Designing a minibinder against an ABM domain-containing protein

A tyrosine stands out on the C-terminal strand of our target, an ABM domain-containing protein, offering a ring for packing and a hydroxyl for hydrogen bonding. A 92-residue minibinder is modelled against this strand. All structures and binding effects described here are predicted by computation, and none has been measured.

Target sequence: MYIVLVKNKVNQSKKTEYMRDSQLFAEEMKEVAGCKDTYVLTSADYEDVIVNVEVWESKYVYEQYDGHVFLKYKEKLKSNFISNTIETYTL

Starting binder: MEIKLKEISLNLGDQVKSPEDLEEPAEDFLEALQRNGIDFDEEDILEVAEELFELAEENEPDEVYILKGPDGDFKFSSYKAFGFITITAVQA

A model of the two together, with the target as the first chain:
């Protein structure tokens, strides 16, 4: 099992819009082969952080994914964030 | 069951145009490292991020920086994909 944790720093004025678009992105990601589950979370400590979690069958399956859902949402998500960090884990 | 960190990456959006825009993103990158028990000086992380940002913009693949820290050595690299510059840290 491979966990991808994406912490997105967003402008407060765009947080509601980012949450909406991120939820749509996460729902569509659940349809991707090998993506077992997704979550969109808010940070208890930082109001300007939105966290996307993806649960994949394996690192290999994740690496084979062509990114087509991300490309679909790219322009909407990109316009609302400055940067993000990605942490990946195996279980 | 043991959770194992594999890598930490910083993705830079289109609003990051030059090394001068990296101070806050580099702080976020350091915080991600620190949350995983990996500590470096902020100045070292910013310097590596600035150099790797410029290399990725110049399309200079395969340049690697190794930072030696109290928690082990880490290999830093960068690439450009999907319209983003990505800086990646992996334990050496």
């Amino acid at each position: 099992m491979y966990i991808v944790l994406v912490k997105n720093k967003v402008n407060q004025s765009k947080k509601t819009e980012y949450m909406r678009d991120s939820q749509l992105f996460a729902e569509e990601m659940k349809e991707v082969a090998g993506c077992k589950d997704t979550y969109v979370l808010t940070s208890a400590d930082y109001e300007d952080v939105i966290v996307n979690v993806e649960v994949w069958e394996s690192k290999y399956v994740y690496e084979q994914y062509d990114g087509h859902v991300f490309l679909k949402y790219k322009e909407k998500l990109k316009s609302n964030f400055i940067s993000n960090t990605i942490e990946t884990y195996t279980l | 069951m043991e959770i194992k960190l594999k890598e930490i990456s910083l993705n830079l959006g289109d609003q990051v145009k030059s090394p001068e825009d990296l101070e806050e993103p580099a702080e976020d990158f350091l915080e991600a490292l620190q949350r995983n028990g990996i500590d470096f000086d902020e100045e070292d992380i910013l310097e590596v991020a600035e150099e790797l940002f410029e290399l990725a913009e110049e399309n200079e693949p395969d340049e690697v920086y190794i930072l030696k820290g109290p928690d082990g050595d880490f290999k830093f690299s960068s690439y450009k994909a999907f319209g983003f510059i990505t800086i990646t840290a992996v334990q050496a």

The binder's first strand pairs with the target's strand through backbone hydrogen bonds, with binder Ile3 and Leu5 resting against that tyrosine, Tyr89. The binder's first helix faces target Lys7, Lys9 and Glu87, while binder Phe82 and Phe84 meet a target helix around Phe70. Each trial mutates the working design, meaning the best so far, and is compared with it.

Trial 1, E2D+I8L+L12Y+E24S, is predicted to impair binding. Beforehand, binder Ile8 lies against target Glu87 and binder Glu24 forms a salt bridge with target Lys9, while the other two positions only graze the target. The variant has no reliable modelled placement, so we cannot single out a cause.

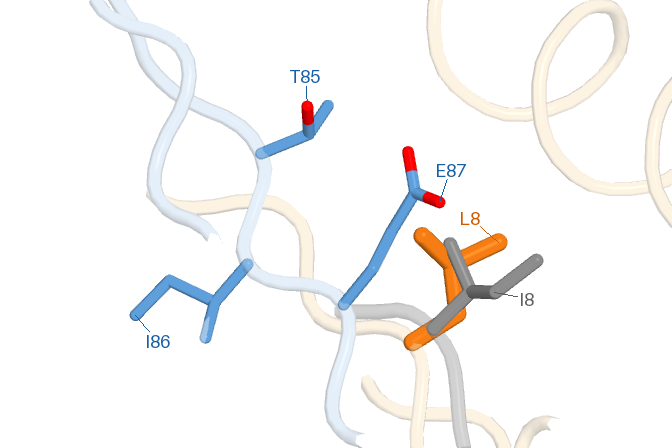
I8L near target Thr85, Ile86 and Glu87, with the old side chain gray, the new one orange and target residues blue. Here and below, any dashes link polar atoms that lie close in one sampled model; some don't hold up in repeat predictions, and the text doesn't count them.

Trial 2 makes L5M, which is predicted to be harmless but brings no gain. Methionine, like leucine, gives the binder's first strand a hydrophobic surface against target Tyr89. The working design keeps leucine.

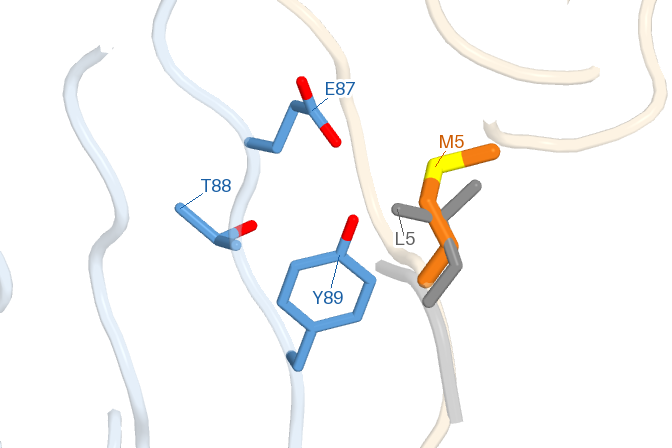
L5M beside target Glu87, Thr88 and Tyr89.

In trial 3, N11A is predicted to be tolerated. This strand position loses its side-chain hydrogen bond and packing with target Asn84, but the backbone bond survives. New packing elsewhere, including binder Ser9 against target Ile86, may compensate. The mutation is not kept.

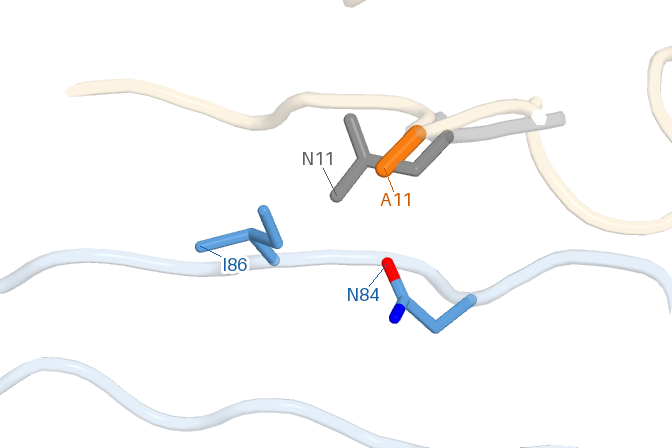
N11A with target Asn84 and Ile86.

Trial 4 combines K6S+L12I+D14N+N36H and is predicted to be harmful. It removes the charge that pairs binder Asp14 with target Lys78, and replaces binder Asn36, which hydrogen-bonds to target Glu87 and Tyr89. Either could matter, as could the two strand mutations, but no dependable complex emerges to examine.

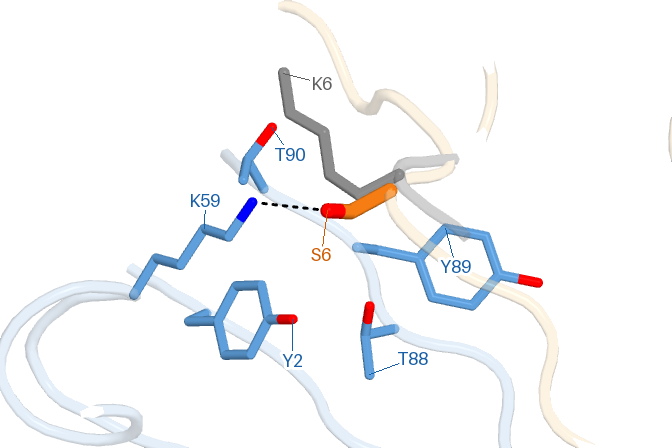
K6S among target Tyr2, Lys59, Thr88 and Thr90.

Trial 5, K6D, is predicted to improve binding greatly. Binder Lys6, on the pairing strand, lies against target Thr88 and Thr90. Aspartate keeps the backbone bond to target Thr88 and adds a hydrogen bond to target Tyr2 and a salt bridge with target Lys59. The likely lesson is charge complementarity: a carboxylate can use neighbors that a positive side chain leaves unengaged. Binder Glu31 also gains a hydrogen bond to target Tyr46, and binder Ala32 settles against target Glu87. This becomes the working design.

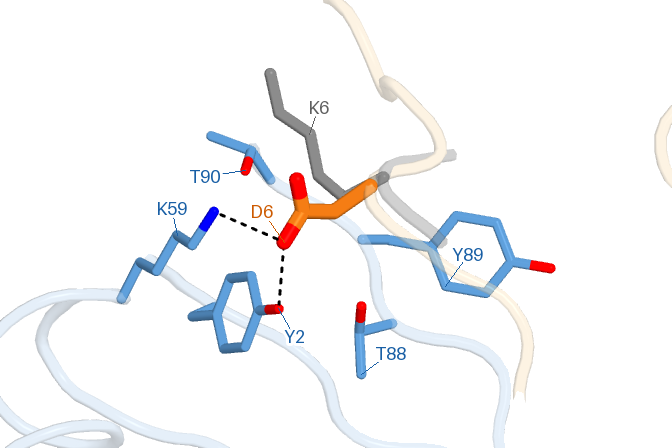
K6D among target Tyr2, Lys59, Thr88 and Thr90.

In trial 6, K4I+D6A+D28Y+F82M is predicted to be severely damaging. Alanine cannot reproduce the polar side-chain contacts of binder Asp6, and tyrosine cannot replace the salt bridge from binder Asp28 to target Lys9. The binder also gives up a ring that meets target Phe70 and Leu71. Trial 5 makes D6A a reasonable suspect, but the mutations come together and the variant cannot be placed with confidence.

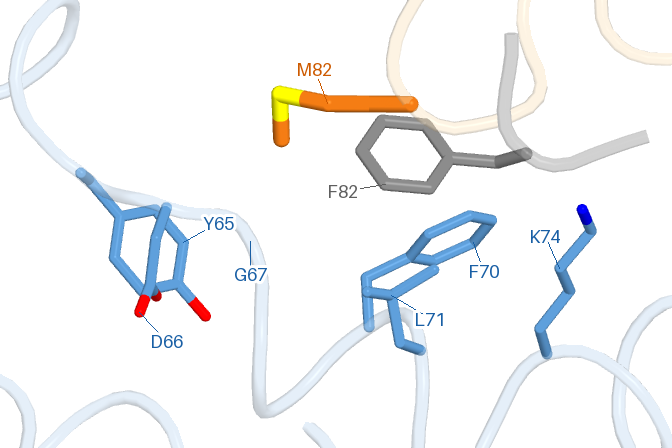
F82M near target Phe70, Leu71 and Lys74.

Trial 7 introduces E7K, which is predicted to be helpful. This strand position makes the same backbone hydrogen bonds with target Thr88 before and after, and binder Glu31 loses its bond to target Tyr46. The contacts do not explain the gain. E7K joins the working design.

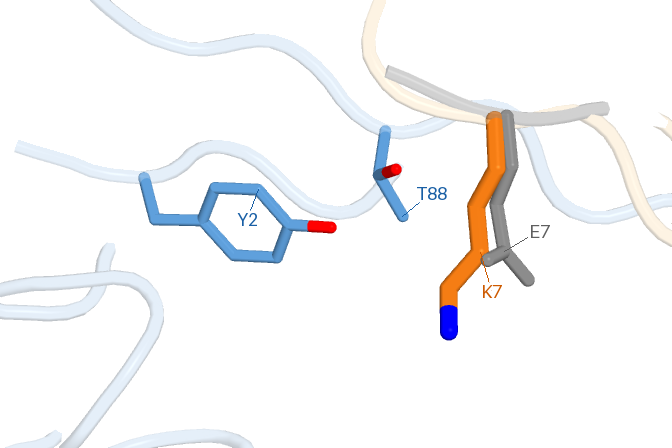
E7K beside target Tyr2 and Thr88.

Trial 8, M1S+N11Q+E57L+F84I, is predicted to be advantageous. Binder Gln11 keeps the hydrogen bonds to target Asn84 and packs against both Asn84 and Ile86, plausibly because it is longer. On the binder's fourth strand, Ile84 still meets target Phe70 and Lys78 but no longer Phe81, whose backbone also loses its bond from binder Gln15. Binder positions 1 and 57 have no consistent target contact in either design. No mutation can be credited alone, and all four are carried forward.

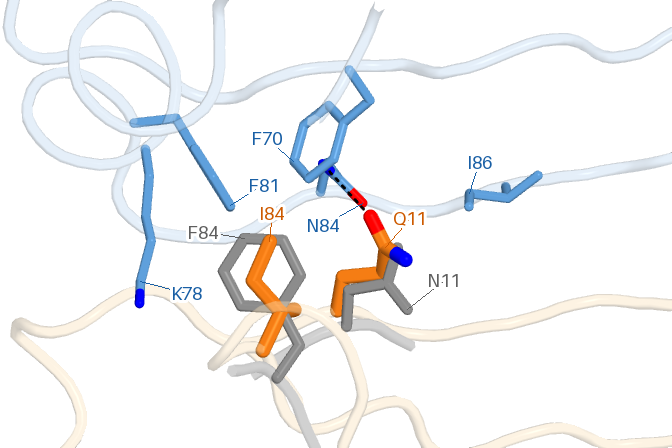
N11Q and F84I with target Phe70, Lys78, Phe81, Asn84 and Ile86.

For trial 9, E2K is predicted to be harmless. With either charge, this binder loop residue only brushes target Thr90 and Leu91, which probably explains the indifference. The working design is unchanged.

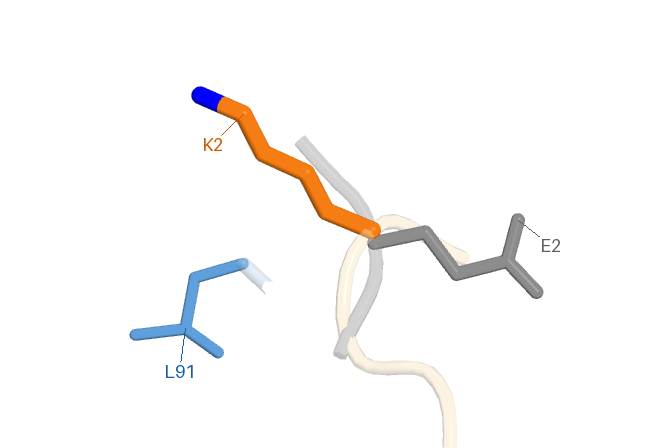
E2K near target Leu91.

Trial 10 makes L5F and is predicted to impair binding. Phenylalanine still contacts target Tyr89, and binder Asn36 even gains packing there, so lost contacts are not the explanation. Since methionine is tolerated, this strand position may suit a flexible aliphatic chain better than a bulky ring.

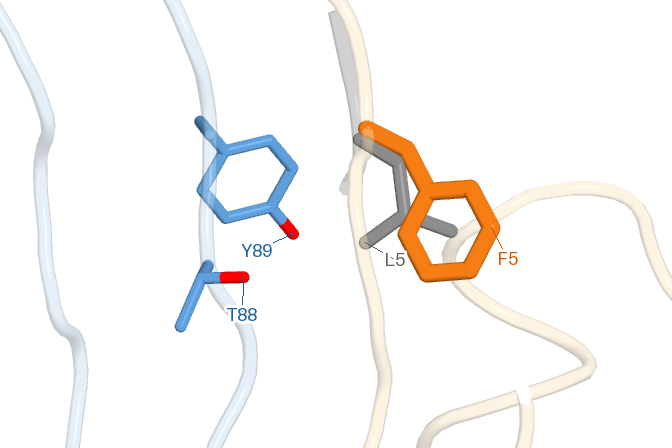
L5F beside target Thr88 and Tyr89.

In trial 11, Q11I+Q15Y+R35K+F82V is predicted to be harmful. Binder Ile11 retains packing but loses the side-chain hydrogen bond to target Asn84. Binder Lys35 lacks arginine's salt bridge with target Glu87 while remaining near the positive target Lys7, and binder Val82 no longer reaches target Phe70. Binder Tyr15 gains packing against target Phe81 and Ile82. The losses may together outweigh that addition, but we cannot apportion them.

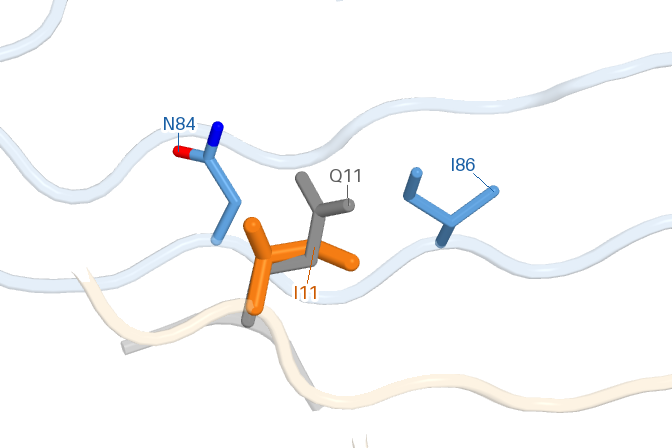
Q11I with target Asn84 and Ile86.

Trial 12, F82N, is predicted to be tolerated. The binder loop stays against target Leu71 but gives up packing with Phe70 and a backbone hydrogen bond to Lys74. The aromatic ring thus seems less important than its contacts suggest. With nothing gained, phenylalanine stays.

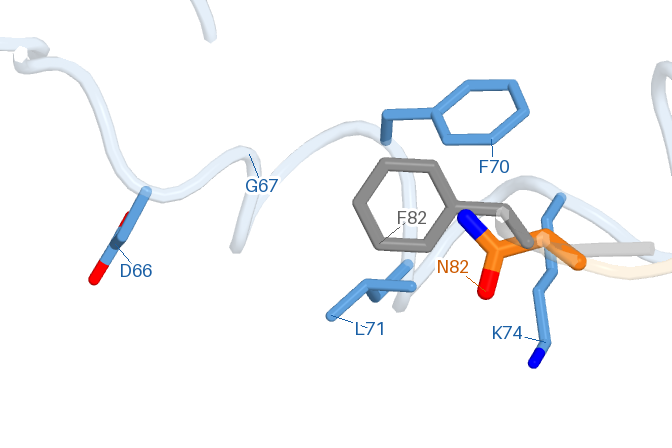
F82N near target Phe70, Leu71 and Lys74.

In trial 13, E2Y is predicted to be neutral and is not adopted. Tyrosine, like glutamate, hardly reaches target Thr90 and Leu91, although binder Asn36 gains packing with target Tyr89. Binder position 2 again looks peripheral.

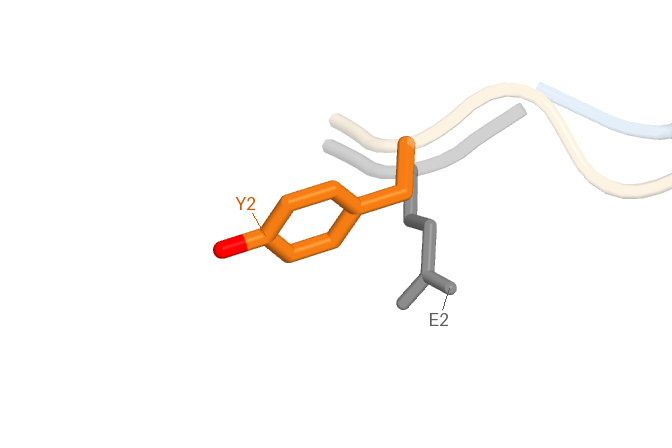
E2Y, with no target residue near enough to draw.

Trial 14 makes D28K, which is predicted to be harmless. The binder's first helix loses a salt bridge with target Lys9, and the new lysine only skims target Thr85. Exposed salt bridges often contribute little because water competes for both partners, which may apply here. Aspartate is retained.

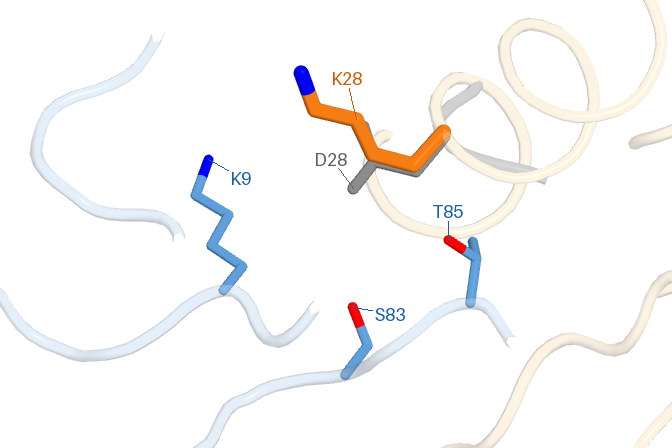
D28K near target Lys9, Ser83 and Thr85.

Trial 15, R35E, is predicted to be tolerated, without benefit. On the same helix, binder Arg35 pairs with target Glu87 but sits near the like-charged target Lys7. Glutamate reverses the arrangement, pairing with that lysine and facing the like charge of Glu87, so the effects plausibly cancel. The binder's own Lys7 also comes close to target Lys59. Arginine stays.

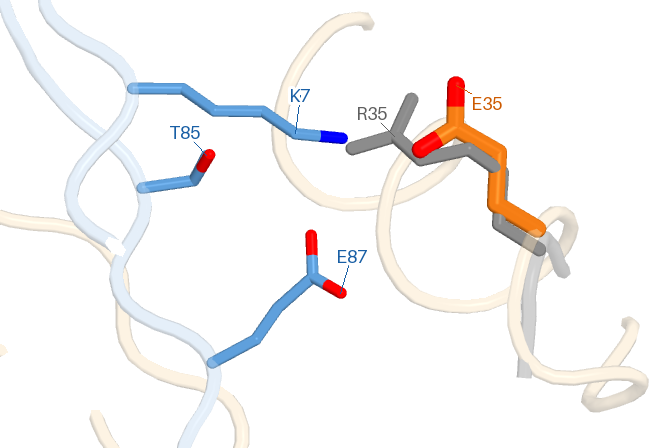
R35E among target Lys7, Thr85 and Glu87.

In trial 16, G83V is predicted to impair binding severely. Binder Gly83 makes only glancing contact with target Lys74 and Lys78, yet the variant yields no trustworthy complex. Glycine fits tight spaces and allows backbone angles that branched valine resists, so crowding or a distorted loop is a plausible cause.

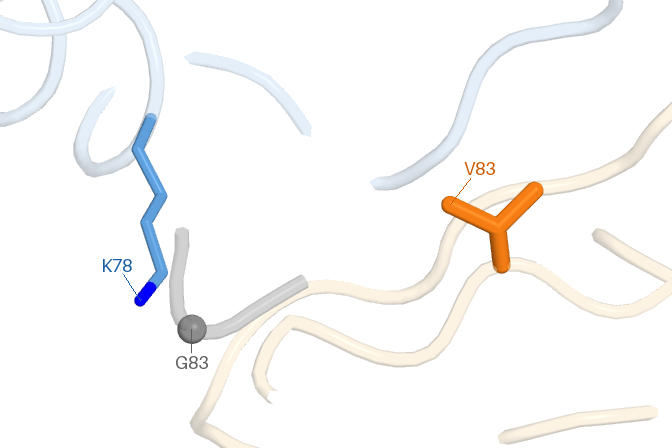
G83V laid onto the working design's pose, near target Lys78.

Trial 17, E24Q, is predicted to be neutral. Removing this charge from the binder's first helix reduces a salt bridge with target Lys9 to a marginal contact. As in trial 14, an individual bridge to that lysine appears dispensable. The working design stands.

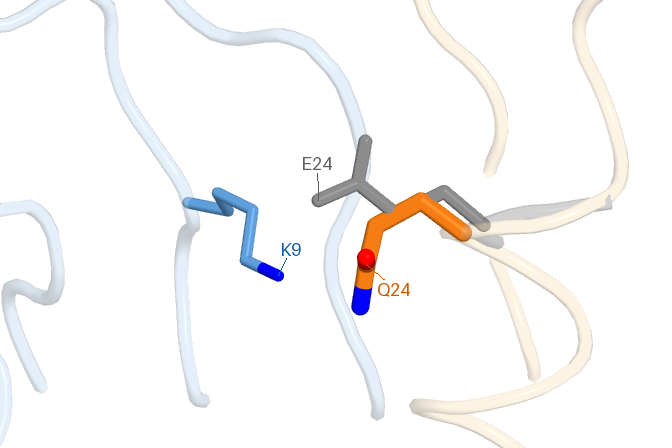
E24Q beside target Lys9.

The best design overall comes from trial 8 and carries M1S+K6D+E7K+N11Q+E57L+F84I. It is predicted to bind far better than the start, with a confidently modelled interface.

Final binder: SEIKLDKISLQLGDQVKSPEDLEEPAEDFLEALQRNGIDFDEEDILEVAEELFELALENEPDEVYILKGPDGDFKFSSYKAFGIITITAVQA

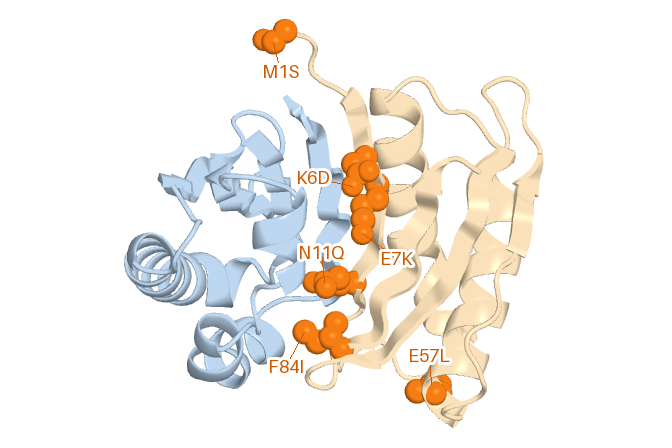
The final complex, with the target pale blue, the binder pale orange and side chains that differ from the start as orange spheres.

What does this target want? The predictions favor a binder strand paired, backbone to backbone, along target Ile82 to Thr90. The clearest side-chain preference is aspartate at binder position 6, facing target Tyr2 and Lys59. Lysine is favored over glutamate at binder position 7, for unclear reasons, and leucine or methionine at position 5 suits target Tyr89. Binder Gln11, against target Asn84 and Ile86, and binder Ile84, against target Phe70 and Lys78, are supported only as part of a group.

The predictions are permissive at binder positions 2, 24, 28, 35 and 82, at least for the single mutations tried. They argue against lysine at binder position 6 and phenylalanine at position 5, and they favor keeping glycine at position 83, where valine is costly even though the original residue scarcely meets the target.